# Minibinder variants against an HxlR family transcriptional regulator

Target, an HxlR family transcriptional regulator: MKELKSSCPINQYLEVFGDKWTLLIIRDIMFDGKRYFNEIRESDEKIASNILTDRLNKLEESGIVIKTKDAKHKQKNIYTLTQTGINLMPIMIAMSLWSLNHRKVSEKDRAHVSELVKGGKELQDKMSAVLLKEYEAISKK

Starting binder: GPTREEERRAFKELKLRIATTMSRAVRGEPPATIDRMIAETRRFGERVAKRFPGLKYLVAYNLRFLQRDWEALKA

Predicted complex (target, then binder):
């Protein structure tokens, strides 16, 4: 993001996340435990490899995702969330809750979101702390 | 394919079991209940990894965080 077209906070959010794929990539890393390119590419939405590459690069440039070499699989990169990326968690849960109230979702997806909501801030803080500890461990090595 | 659909459903079930376990843990349910739920979730995850080898790393990853989170809560 080198140019500001509008200072509106909603527009500033959309400059980073205003496409279909970017928040789905965040979902895969944040909630589904995915870390490798091929894991994210194989998600239900089946993002094309060139699009996934472009979106991961954008997320790195925005300071949301860090790409590091996997010490055990040197041909593979590990994608993890920075603190800036982890801070999206309340937004992702709120979006999911909106979908429960206004869209058709499977019973398992409804139950999963409902449990995240029941766990509240304490659960979110624990999940965030786990993600942060992982990021710190990968960044030190 | 149909195998990939079954694989996806199994992984979603694992995630639901993990979320349920931790939600109940942070709400203060007895440690013995949470220990039992973790054991059941681990057994389920092992069955998923055996039936769907492509999920082996994701299953292990998610189960490792479940155990670590529970240990932190008990401390």
């Amino acid at each position: 993001m080198k140019e500001l077209k509008s200072s509106c906070p909603i527009n500033q959010y959309l400059e980073v996340f205003g496409d279909k794929w970017t928040l789905l990539i965040i979902r895969d890393i944040m909630f589904d435990g995915k870390r490798y390119f091929n894991e994210i590419r194989e998600s239900d939405e089946k993002i094309a490899s060139n699009i996934l590459t472009d979106r991961l690069n954008k997320l790195e440039e925005s300071g949301i995702v860090i790409k590091t070499k996997d010490a055990k699989h040197k041909q593979k990169n590990i994608y993890t969330l920075t603190q800036t990326g982890i801070n999206l968690m309340p937004i992702m849960i709120a979006m999911s809750l909106w979908s429960l109230n206004h869209r058709k979702v499977s019973e398992k997806d409804r139950a999963h979101v409902s449990e995240l909501v029941k766990g509240g801030k304490e659960l979110q803080d624990k999940m965030s702390a786990v993600l942060l500890k992982e990021y710190e461990a990968i960044s030190k090595k | 394919g149909p195998t990939r659909e079954e694989e996806r459903r199994a992984f979603k079930e694992l995630k639901l079991r993990i979320a349920t376990t931790m939600s109940r843990a942070v709400r203060g349910e007895p440690p013995a209940t949470i220990d039992r739920m973790i054991a059941e979730t681990r057994r389920f995850g092992e069955r998923v990894a055996k039936r769907f080898p492509g999920l082996k790393y994701l299953v292990a990853y998610n189960l490792r965080f479940l155990q670590r989170d529970w240990e932190a809560l008990k401390a």

All structures and binding outcomes here were predicted by computation, and none was measured.

## 1. Val26 to His

Mutating binder Val26 to His sharply reduced predicted binding. From helix 1, valine had nestled against target Gly119, Glu122 and Leu123. The variant could not be placed reliably, perhaps because a larger, polar ring did not fit there.

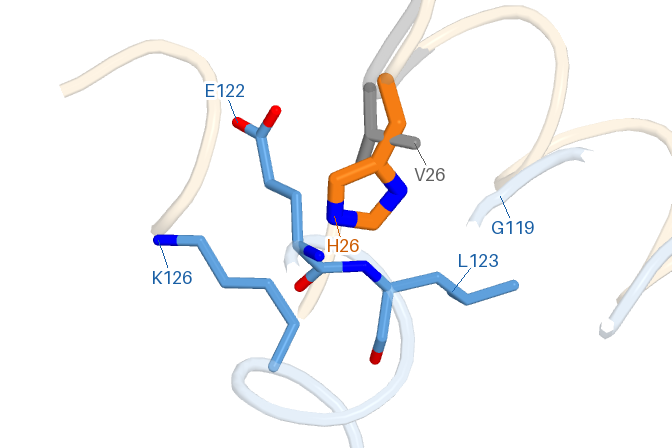
Val26 to His overlaid on the template's pose, with the old side chain gray, the new one orange, and target Gly119, Glu122 and Leu123 blue. Each close-up shows one of several predicted models, with close polar atoms joined by dashes; some don't hold up in repeat predictions, and the text doesn't count them.

## 2. Val26 to Lys

Binding was modelled for binder Val26 to Lys, which hurt it badly. Lysine might have paired with target Glu122, but no dependable complex emerged, suggesting that compact, nonpolar packing mattered more.

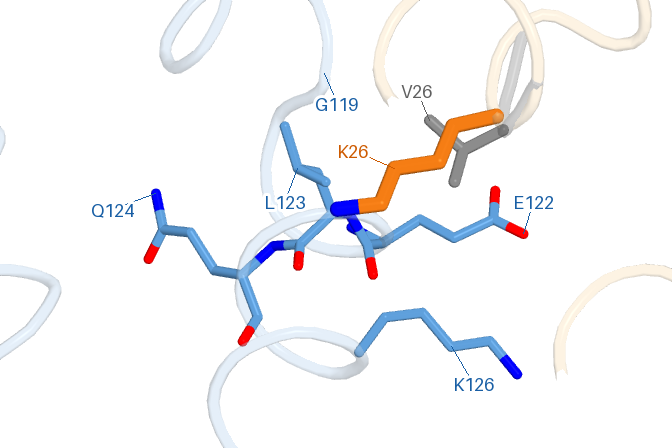
Val26 to Lys overlaid on the template's pose, near target Gly119, Glu122 and Leu123.

## 3. Leu16 to His and Met22 to Tyr

With binder Leu16 to His and Met22 to Tyr, predicted affinity sank far below the template's. On helix 1, Leu16 had rested against target Ala111 and His112, while Met22 grazed target Leu123. The binding mode became uncertain, and either new ring could have been responsible.

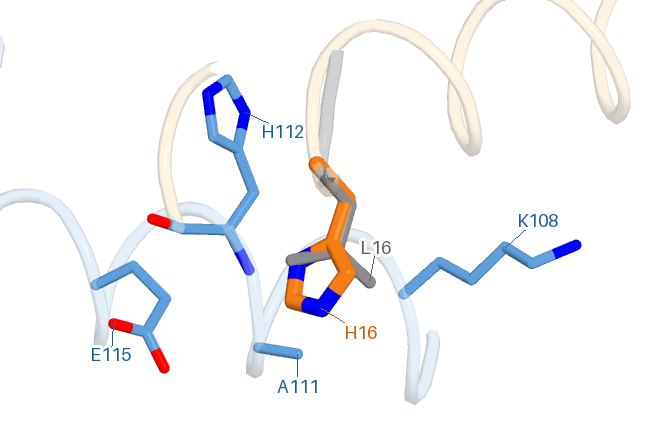
Leu16 to His overlaid on the template's pose, near target Ala111 and His112.

## 4. Lys15 to Met

Changing binder Lys15 to Met greatly weakened predicted binding. The helix 1 lysine had formed a salt bridge with target Asp32. Methionine kept a long chain but no charge, which may explain why no clear placement remained.

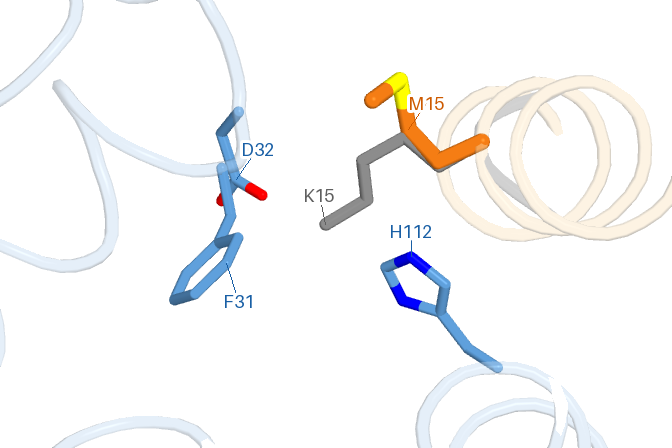
Lys15 to Met overlaid on the template's pose, near target Phe31, Asp32 and His112.

## 5. Lys12 to Arg

Binding was computed for binder Lys12 to Arg, which hurt it. Lys12, on helix 1, had paired with target Asp109. Arginine preserved the charge, yet the complex became uncertain, so side-chain shape may also have mattered.

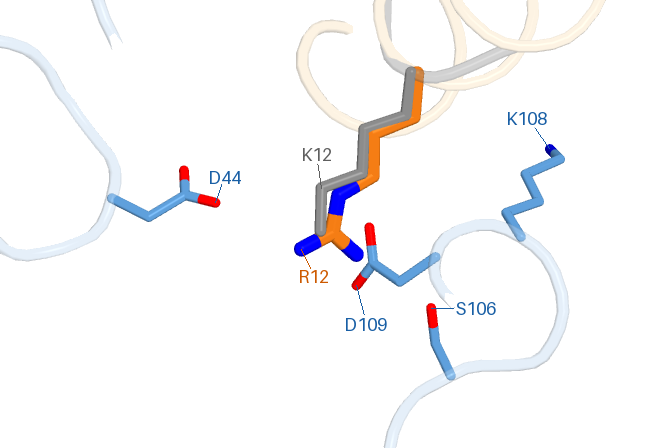
Lys12 to Arg overlaid on the template's pose, near target Lys108 and Asp109.

## 6. Tyr57 to Arg

The Tyr57 to Arg variant's predicted affinity rose far above the template's. On binder helix 3, tyrosine had only brushed target His73. Arginine formed a salt bridge with target Glu39, lay against Tyr36 and hydrogen-bonded to the Gly33 backbone. Its reach and charged tip apparently suited this patch, and the variant became the template.

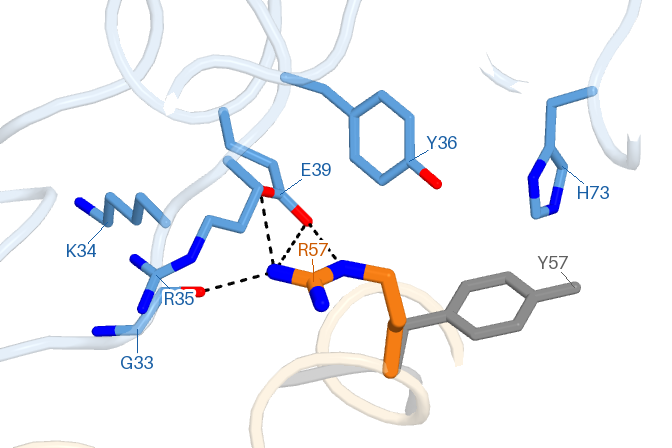
Tyr57 to Arg with target Gly33, Tyr36, Glu39 and His73.

## 7. Leu16 to Tyr and Arg57 to Phe

Together, binder Leu16 to Tyr and Arg57 to Phe cut predicted binding steeply. Leucine had contacted target Lys108, Ala111 and His112, where tyrosine may have been too bulky, and phenylalanine could not reproduce arginine's polar bonds. No reliable structure was available to separate the effects.

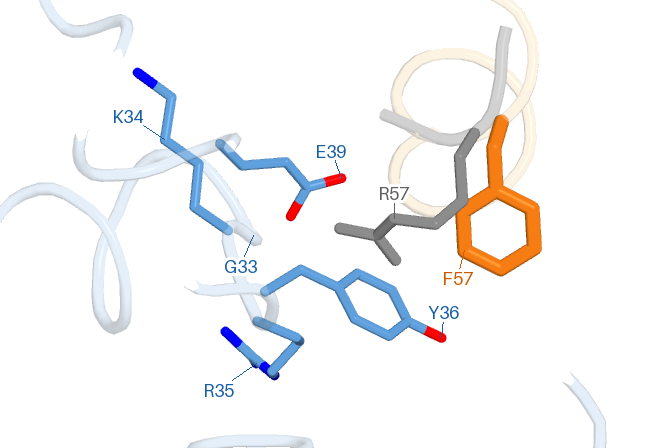
Arg57 to Phe overlaid on the template's pose, near target Gly33, Tyr36 and Glu39.

## 8. Ala72 to Glu

Binding was modelled for binder Ala72 to Glu, which helped it. Alanine had made no lasting contact from helix 3, whereas the longer, acidic glutamate formed a salt bridge with target Lys133, the likely source of the gain. Binder Arg57 also settled against target Arg35. The mutation was carried forward.

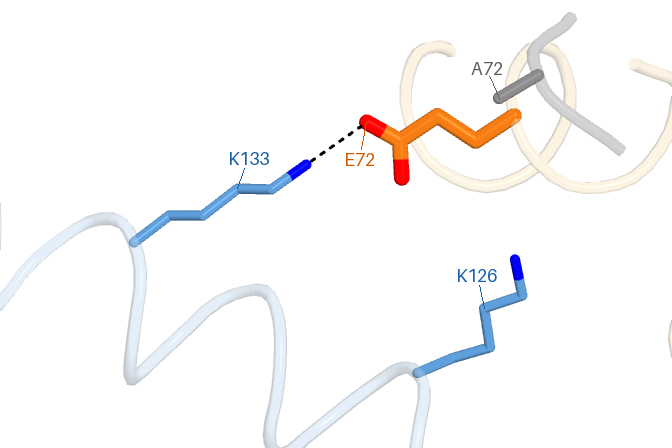
Ala72 to Glu with target Lys126 and Lys133.

## 9. Arg57 to Phe

With binder Arg57 to Phe alone, expected affinity fell far below the template's. Arginine had bonded to target Gly33 and Glu39 while lying against Arg35 and Tyr36. The variant had no convincing placement, suggesting that a nonpolar ring could not replace those bonds.

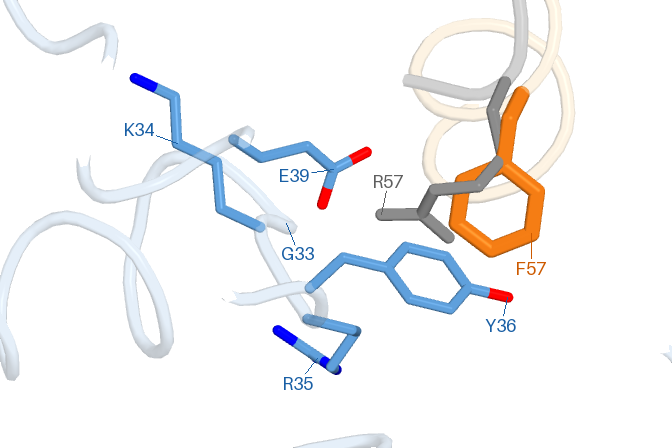
Arg57 to Phe with target Gly33, Arg35, Tyr36 and Glu39.

## 10. Asn62 to Glu

Mutating binder Asn62 to Glu reduced predicted binding. The helix 3 asparagine had hydrogen-bonded to the backbone of target Asp32, whereas glutamate only skimmed Phe31, Asp32 and Gly33. Losing a hydrogen-bond donor plausibly outweighed a new salt bridge between binder Glu72 and target Lys126.

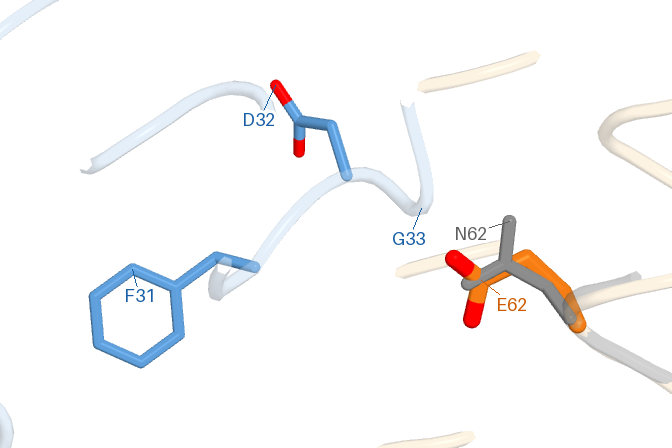
Asn62 to Glu with target Phe31, Asp32 and Gly33.

## 11. Ser23 to Tyr

Binding was computed for binder Ser23 to Tyr, which hurt it severely. From helix 1, serine had hydrogen-bonded to the target's Glu115 side chain and to the backbones of Glu115 and Gly119. Tyrosine gave no trustworthy complex, probably being too large for so close an approach.

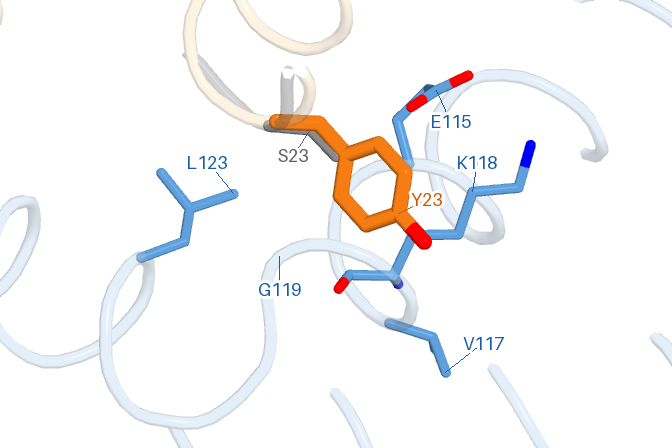
Ser23 to Tyr overlaid on the template's pose, near target Glu115 and Gly119.

## 12. Tyr61 to Trp

The Tyr61 to Trp variant's predicted affinity stayed about level with the template's. On binder helix 3, tyrosine had touched target Gly33 and hydrogen-bonded to Arg35 and Glu134. Tryptophan lay against target Asp32, Gly33, Arg35 and Leu131, so broader packing seemingly offset the lost bonds. The template kept tyrosine.

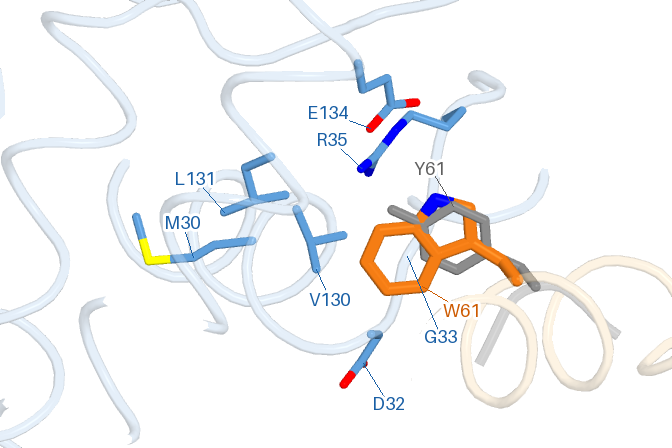
Tyr61 to Trp with target Asp32, Gly33, Arg35, Leu131 and Glu134.

## 13. Arg4 to Tyr and Val26 to Met

Combining binder Arg4 to Tyr and Val26 to Met lowered predicted binding sharply. Arg4, on helix 1, had formed a salt bridge with target Glu42 while sitting near the like-charged Lys46; tyrosine instead bonded to the Glu42 backbone. Methionine retained only target Glu122 among valine's partners. Binder Arg57 and Leu58 also lost packing against target Arg35 and Glu39, respectively. This variant alone could not apportion the damage.

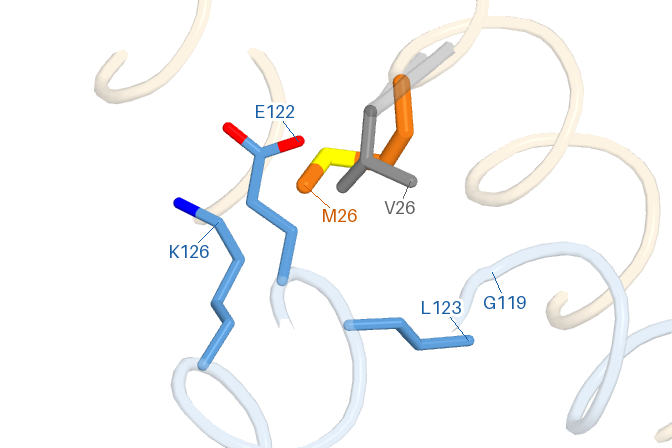
Val26 to Met with target Gly119, Glu122 and Leu123.

## 14. Asn62 to Tyr

Binding was modelled for binder Asn62 to Tyr, which weakened it. The backbone hydrogen bond moved from target Asp32 to Phe31, and the ring leaned on Asp32. Binder Leu58 traded target Glu39 for Gly33, and binder Lys15 lost contact with target His112, hinting that the added bulk disturbed the surrounding fit.

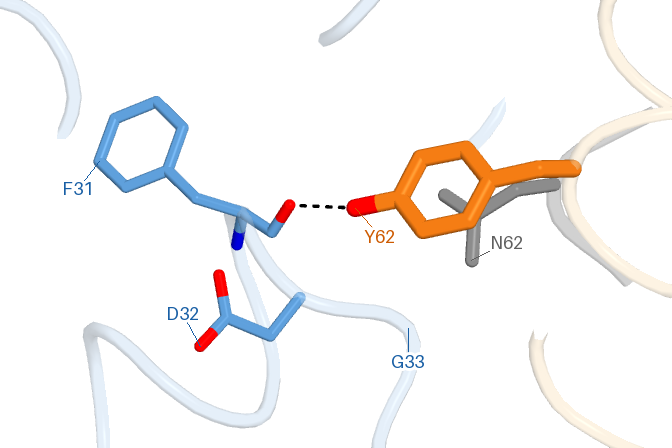
Asn62 to Tyr with target Phe31, Asp32 and Gly33.

## 15. Phe11 to Ile

With binder Phe11 to Ile, computed affinity dropped far below the template's. The helix 1 ring had rested on target Asp32. The variant's position was unresolved, possibly because branched isoleucine could not supply the same broad, flat surface.

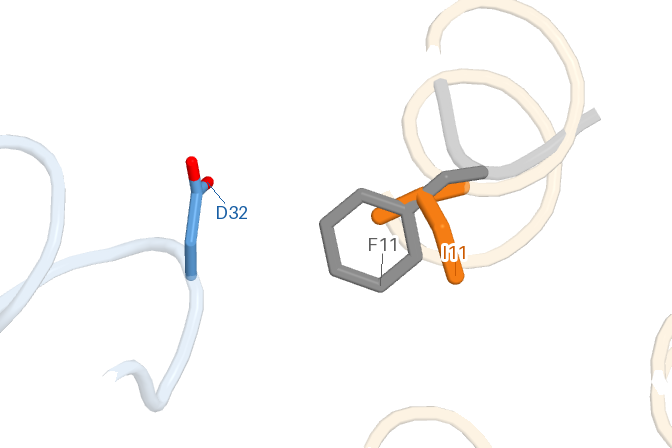
Phe11 to Ile overlaid on the template's pose, near target Asp32.

## 16. Val26 to Met

On its own, binder Val26 to Met greatly reduced predicted binding. Valine's fit against target Gly119, Glu122 and Leu123 gave way to an ill-defined complex. Since nonpolar methionine fared badly, as histidine and lysine had, size or shape seemed the likeliest constraint.

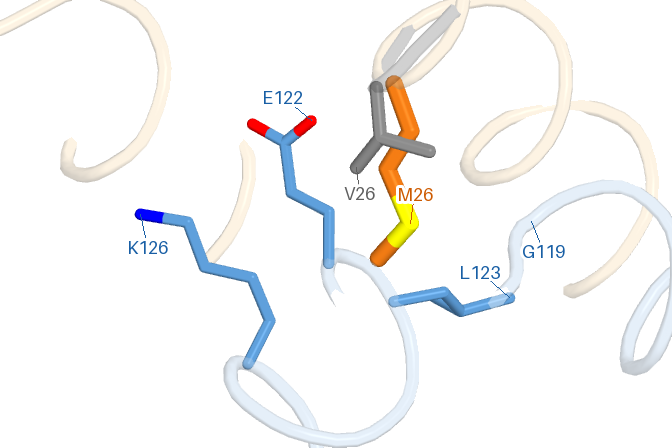
Val26 to Met overlaid on the template's pose, near target Gly119, Glu122 and Leu123.

## 17. Arg68 to Asn and Asp69 to Val

Binding was computed for binder Arg68 to Asn with Asp69 to Val, which helped it greatly. On helix 3, arginine had lacked a stable partner and aspartate had scarcely reached target Val130. Both new residues packed against Val130, and valine also met target Met127.

Elsewhere, binder Met22 gained packing against target Leu123 and Met127, as did binder Tyr61 against target Arg35, while binder Ser23 lost its bond to target Gly119. Uncharged side chains probably suited this nonpolar patch better, though neither mutation was tested alone. Both were kept.

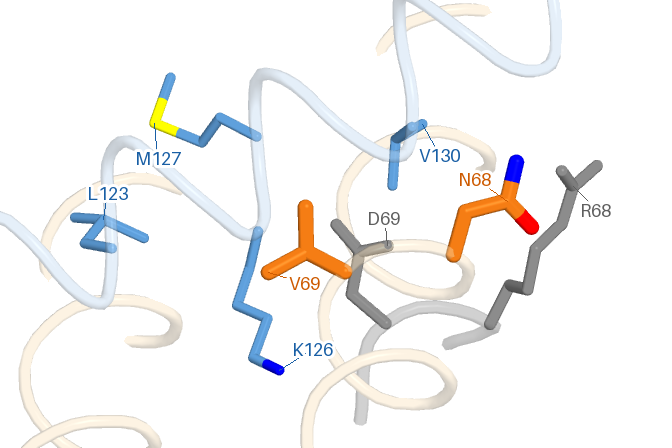
Arg68 to Asn and Asp69 to Val with target Met127 and Val130.

## The best design and what the predictions favored

The best design carried Tyr57 to Arg, Arg68 to Asn, Asp69 to Val and Ala72 to Glu, and was predicted to bind far better than the starting binder, with a confidently modelled interface.

Its sequence: GPTREEERRAFKELKLRIATTMSRAVRGEPPATIDRMIAETRRFGERVAKRFPGLKRLVAYNLRFLQNVWEELKA

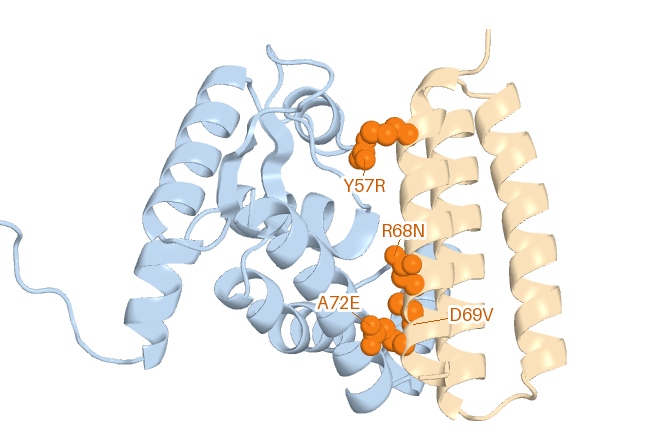
The whole complex, with the target pale blue, the binder pale orange and the side chains changed from the start as orange spheres.

On binder helix 1, the predictions favored keeping the small Ser23 and Val26 against the target surface from Glu115 to Leu123. They also favored the binder's aromatic Phe11 and positive Lys15 at target Asp32, and its Lys12 at target Asp109. Binder Leu16 seemed worth keeping, though it was only changed alongside other residues.

On binder helix 3, they favored complementary charges, with Arg57 facing target Glu39 and Glu72 facing target Lys133. Binder position 62 did best with asparagine, a compact hydrogen-bonding residue, while position 61 accepted tyrosine or tryptophan. The binder's uncharged Asn68 and Val69 were favored as a pair beside target Met127 and Val130.

The predictions argued against larger side chains at binder positions 23, 26 and 62, removing the positive charge at 15 or 57, and even the seemingly conservative Lys12 to Arg and Phe11 to Ile.